Q: The target is a YCII-related domain-containing protein from Cellulomonas: MAMFVLLHVRGPAVPDGQTVGEQAGIAGHYDFLRRRRGAGQLVLAGPFLDTEGAGMTILEVESAEEAQRLAAHDDQAVVDGVLAVTVRPWRVVMSGS

The starting minibinder is: MNIYERLFRAVSREEGEKARAFKAGKLSEEEMAAAIKEVAKKHKIPYSPGMGEMLIDQFLSLR

Predicted structure:
């Protein structure tokens, strides 16, 4: 098991002049998060408050390949182009809790 | 206004008594989720089970 940061940004399918949050397709991102929580893989998730449509999700999964597969194919918002995602491996060095 | 905020405000406005009862432990999570889903249906707000769970968590965190 390893940890990965999913960094989300506004996707290319969001029309000019519209926000990510107003797209019906963002509901698919919430279902992705629910499935990851139900599988015991979700560490944390939330939006960045300084940039609309941007956010971060931390997953604990078996490999980078699995993290990339889930990020790209299990998240319907990414499949639909409402969000774009990049995946970065990382490791906890210190936590406050 | 994003669809999550639209739903949160609609539930707060139309099911405020249930939301208060839920926070007080007098309404089950299942009953609150059903109320949220019905509000989304009434207002034709795009809905998913994940949105429902996130609203449940938000109503519990409001003190």
């Amino acid at each position: 098991m390893a940890m990965f940061v999913l960094l989300h940004v506004r996707g290319p399918a969001v029309p000019d002049g519209q926000t990510v949050g107003e797209q019906a397709g963002i509901a698919g991102h919430y279902d992705f998060l629910r499935r990851r929580r139900g599988a015991g893989q979700l560490v944390l998730a939330g939006p960045f408050l300084d940039t609309e449509g941007a956010g971060m999700t931390i997953l604990e999964v078996e490999s980078a390949e699995e993290a990339q597969r889930l990020a790209a194919h299990d998240d319907q918002a990414v499949v639909d182009g409402v969000l774009a995602v990049t995946v970065r491996p990382w490791r906890v060095v210190m936590s406050g809790s | 206004m994003n669809i999550y905020e639209r739903l949160f405000r609609a539930v707060s406005r139309e099911e405020g008594e249930k939301a208060r009862a839920f926070k007080a432990g007098k309404l089950s999570e299942e009953e609150m989720a059903a109320a949220i889903k019905e509000v989304a249906k009434k207002h034709k707000i795009p809905y998913s089970p994940g949105m429902g769970e996130m609203l449940i968590d938000q109503f519990l965190s409001l003190r």

A: All structures and outcomes here are computed predictions, with no experimental measurements behind them.

Q: How does the binder mutation M51->F fare?

A: It ranks lower than the start, which remains the current lead. M51 lies in the binder's third helix against target A27 and Y30, whereas the mutant has no reliable pose. A rigid ring may fit less well here than flexible methionine.

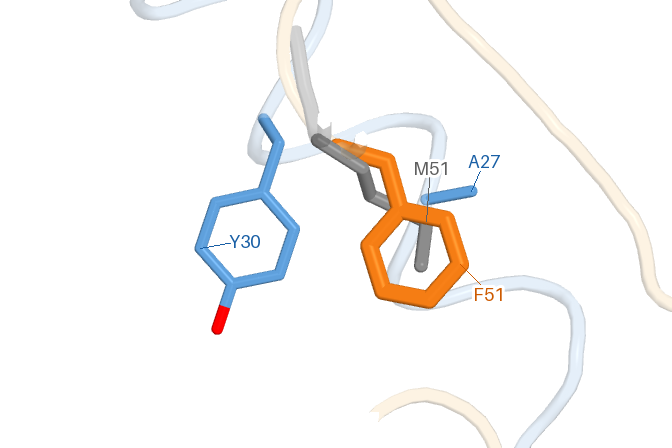
M51->F beside target A27 and Y30, with the old side chain gray, the new one orange and target residues blue. In every panel, a dashed line is a polar contact in that particular model; the discussion ignores those that don't recur across predictions.

Q: What about Y4->V, in the binder's first helix?

A: This mutant ranks far higher and becomes the current lead. Both side chains touch target Y30, and binder E53 gains packing against target R37. Smaller valine may let the binder settle more closely, though the contacts hardly explain so large a gain.

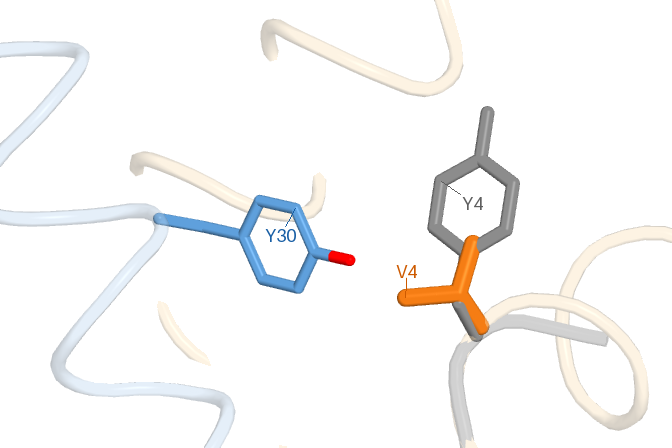
Y4->V beside target Y30.

Q: And E53->A, in the third helix?

A: It is computed to be highly unfavorable. Glutamate rests against target R34 and R37 and forms salt bridges with both. Alanine lacks that charge and reach, which probably explains why the pose becomes uncertain.

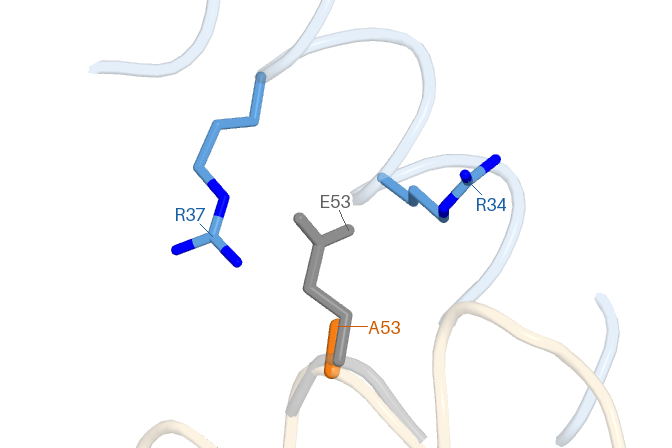
E53->A laid onto the earlier pose, with target R34 and R37.

Q: What does the neighboring M54->F do?

A: It is superior by the score and is carried forward. Phenylalanine meets target Y30, as methionine does, and its flat ring may suit the tyrosine better.

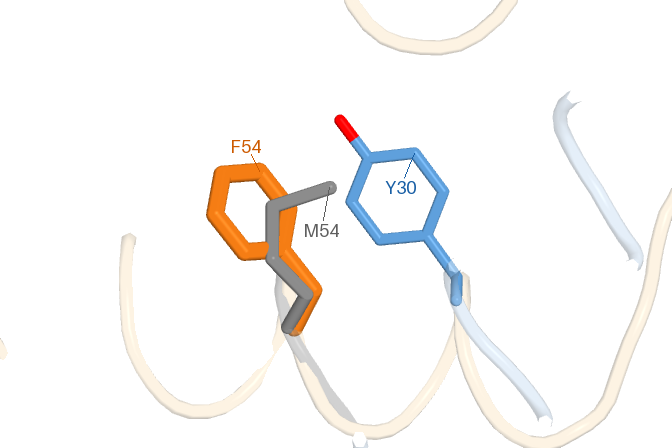
M54->F beside target Y30.

Q: How about M1->P, at the binder's tip?

A: The ranking is about level, so M1 stays. Methionine only grazes target E22, and proline brushes G21 and E22, so little seems to depend on either.

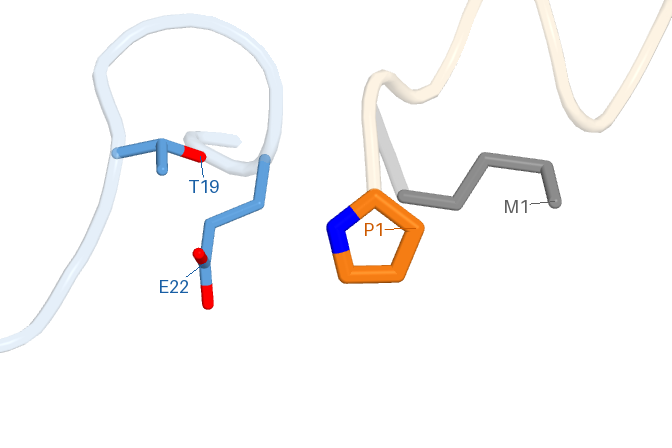
M1->P near target T19 and E22.

Q: What happens with F54->H?

A: The score is essentially unchanged, and the current lead keeps F54. Histidine also lies against target Y30, suggesting that a more polar aromatic ring can do the same job.

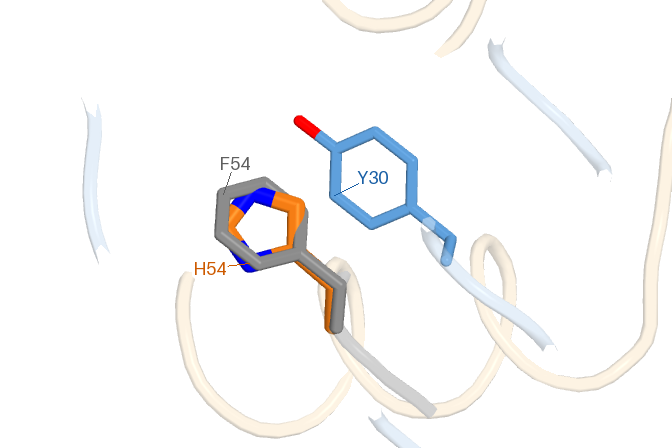
F54->H beside target Y30.

Q: And S48->L, in the loop before the binder's third helix?

A: It ranks much lower. Serine nestles against target A27 and hydrogen-bonds to both that residue's backbone and target D31. With leucine no dependable pose emerges, plausibly because it loses the hydroxyl and adds bulk.

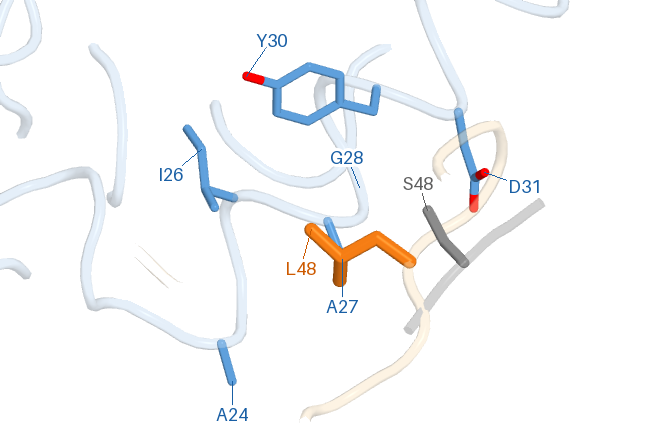
S48->L laid onto the earlier pose, with nearby target residues including A27 and D31.

Q: What comes of I3->A, in the first helix?

A: That mutant is far inferior by the score. Isoleucine packs against target E22 and I26, while its backbone hydrogen-bonds to that of target G21. Alanine offers much less nonpolar surface, a likely reason the binder can no longer be placed with confidence.

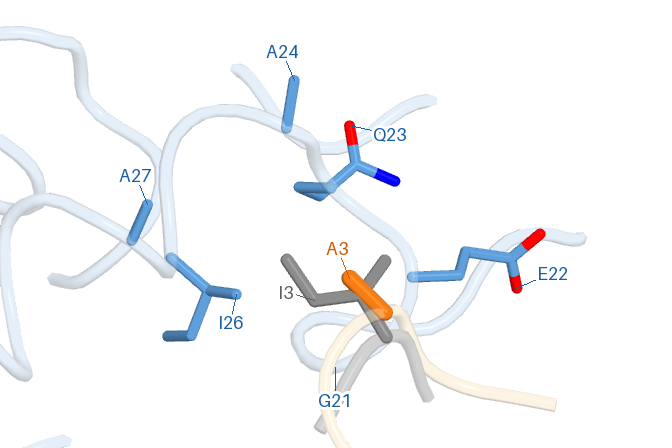
I3->A near target G21, E22 and I26.

Q: How does N2->Q/E53->G/F54->Y/D57->Q turn out?

A: It ranks far lower, with no trustworthy pose. In the current lead, N2 touches target G21, F54 meets target Y30, E53 pairs with target R34 and R37, and D57 also pairs with R37. Removing both acids is a plausible cause, but no single mutation can be blamed.

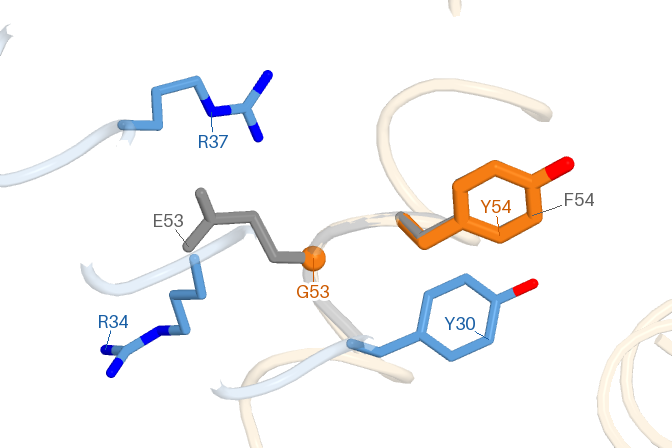
E53->G/F54->Y laid onto the earlier pose, with target Y30, R34 and R37.

Q: What about E53->K?

A: The computed effect is strongly unfavorable, and the pose is unresolved. Lysine puts a positive charge where glutamate bridges target R34 and R37, so repulsion probably replaces attraction. A long side chain alone does not seem to suffice.

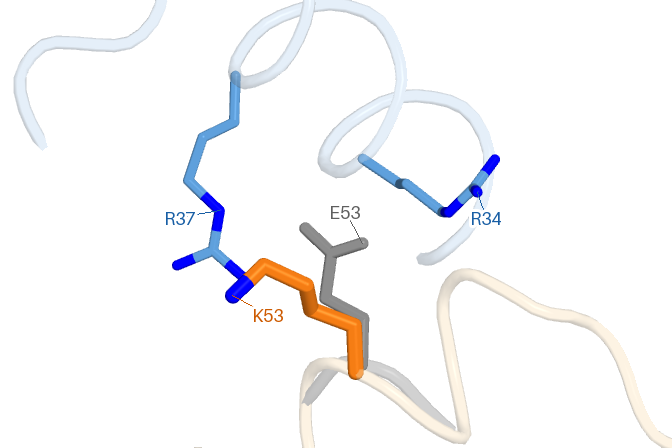
E53->K laid onto the earlier pose, with target R34 and R37.

Q: And N2->S, just before the binder's first helix?

A: It ranks higher and joins the current lead. Serine touches target G21 just as asparagine does, so the contacts leave the gain unexplained. Serine often caps the start of a helix well, though asparagine can too.

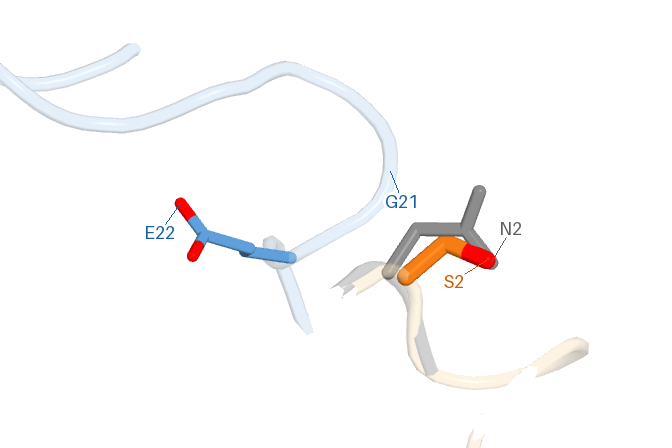
N2->S near target G21 and E22.

Q: What does L62->E do, near the end of the third helix?

A: It makes no real difference to the score and is not adopted. Neither side chain keeps steady contact with the target.

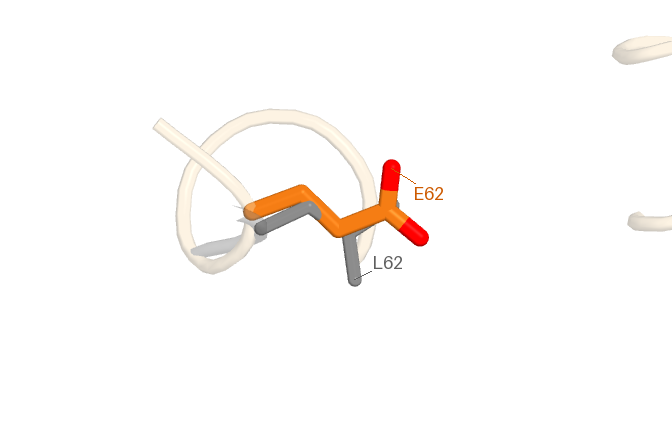
L62->E, with no target residue close enough to be drawn.

Q: How does G52->A/E53->D/S61->A/L62->E compare?

A: The combination is computed to be favorable, and all four mutations enter the current lead. Aspartate keeps the salt bridges to target R34 and R37, though it no longer packs against R37, and binder I3 gains contact with target A27. Binder positions 52, 61 and 62 have no lasting target contact before or after. The alanines may steady the third helix, but the credit cannot be assigned, and L62->E alone is neutral.

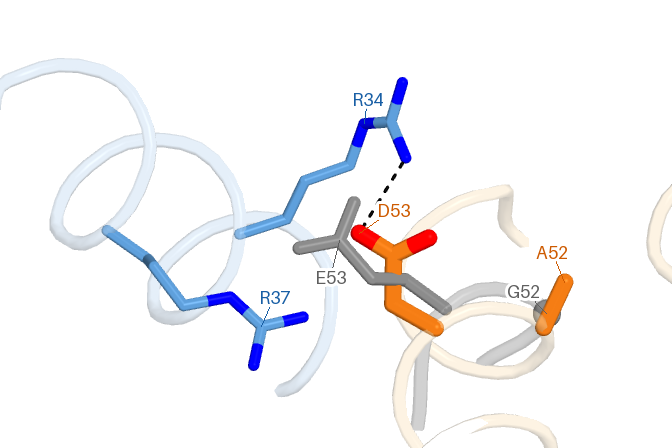
G52->A/E53->D with target R34 and R37.

Q: What is the result of M51->K?

A: It ranks far below the current lead, without a convincing pose. Lysine brings a charge to where methionine packs against target A27 and Y30. Taken with the phenylalanine result, this suggests the site needs both nonpolar character and a particular shape.

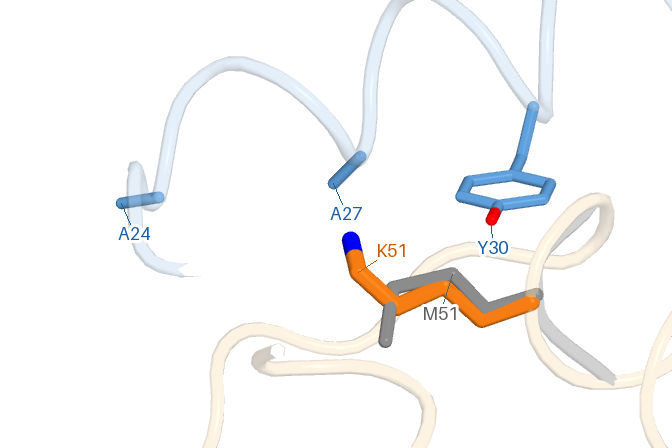
M51->K laid onto the earlier pose, with target A24, A27 and Y30.

Q: And M1->V/Y47->H/D53->Y/F54->K?

A: This mutant is greatly inferior by the score, and its placement is uncertain. Binder M1 and Y47 only skim target E22 and A27, respectively, whereas D53 bridges target R34 and R37 and F54 meets target Y30. Losing the acid and the ring while adding a positive charge seems the likelier cause, though the effects cannot be separated.

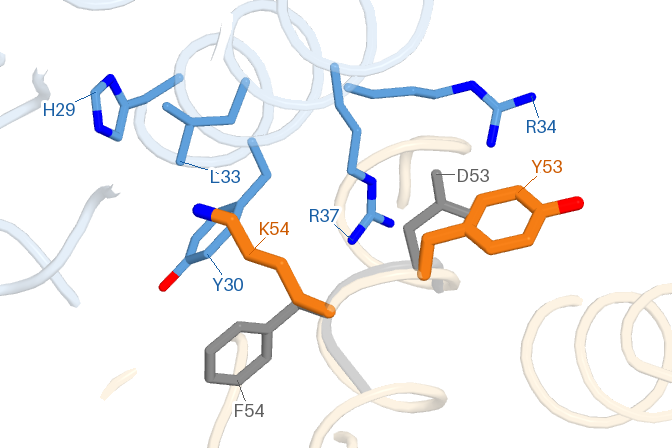
D53->Y/F54->K laid onto the earlier pose, with target residues including Y30, R34 and R37.

Q: How does G50->D fare, early in the third helix?

A: It ranks much lower. The glycine backbone hydrogen-bonds to target D31, and the mutant has no credible pose. Aspartate probably crowds this close approach while setting one negative charge beside another.

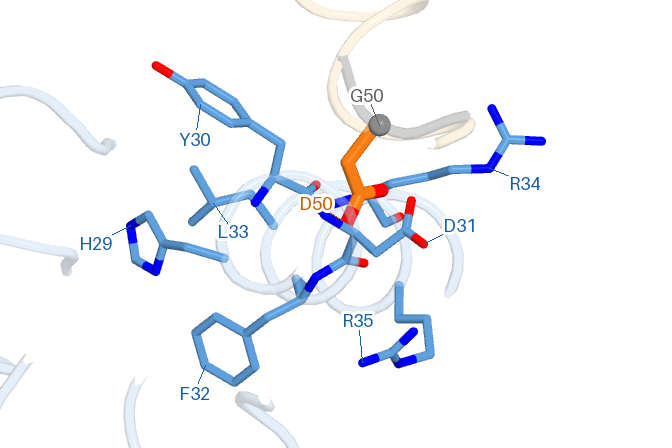
G50->D laid onto the earlier pose, with target D31 and its neighbors.

Q: What about I3->S?

A: It is computed to be very unfavorable. Serine keeps the backbone hydrogen bond to target G21 but loses isoleucine's packing against target E22, A24, I26 and A27. As with alanine, the missing nonpolar bulk appears to be the problem.

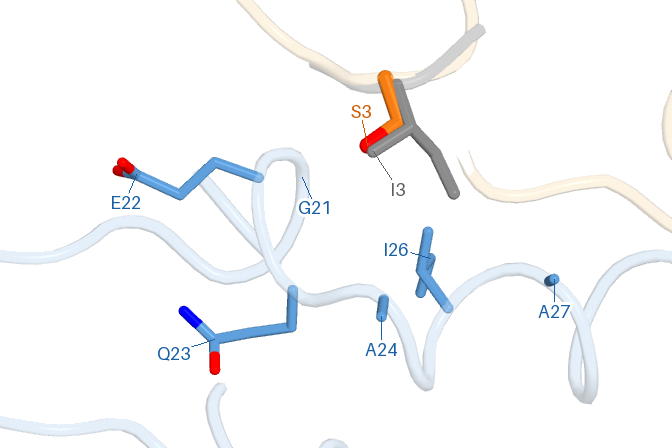
I3->S near target G21, E22, A24, I26 and A27.

Q: Which design is best overall?

A: The one carrying N2->S/Y4->V/G52->A/E53->D/M54->F/S61->A/L62->E ranks far higher than the start and has a confidently predicted interface.

Its sequence is: MSIVERLFRAVSREEGEKARAFKAGKLSEEEMAAAIKEVAKKHKIPYSPGMADFLIDQFLAER

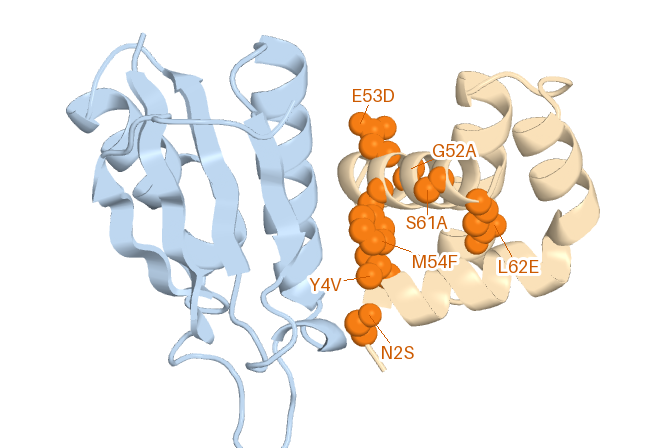
The final complex, with the target pale blue, the binder pale orange and side chains that differ from the start as orange spheres.

Q: What does this target want from a binder?

A: The predictions favor nonpolar packing along the target's helical stretch from G21 to Y30. Binder position 3 needs a substantial hydrophobic side chain such as isoleucine, since alanine and serine both rank far lower. Around target Y30, the preferred binder residues are a compact valine at 4, methionine at 51 rather than phenylalanine or lysine, and a ring at 54, either phenylalanine or histidine.

Near target D31, the predictions favor small residues that hydrogen-bond, namely binder S48 and G50, and disfavor leucine at 48 or aspartate at 50. Serine also outranks asparagine at binder position 2.

Target R34 and R37 call for negative charge: glutamate or aspartate at binder position 53, supported by binder D57, which is never changed alone. The mutations to avoid, by these predictions, are those that remove or reverse the charge at 53, strip away nonpolar packing, or crowd the approach to target D31.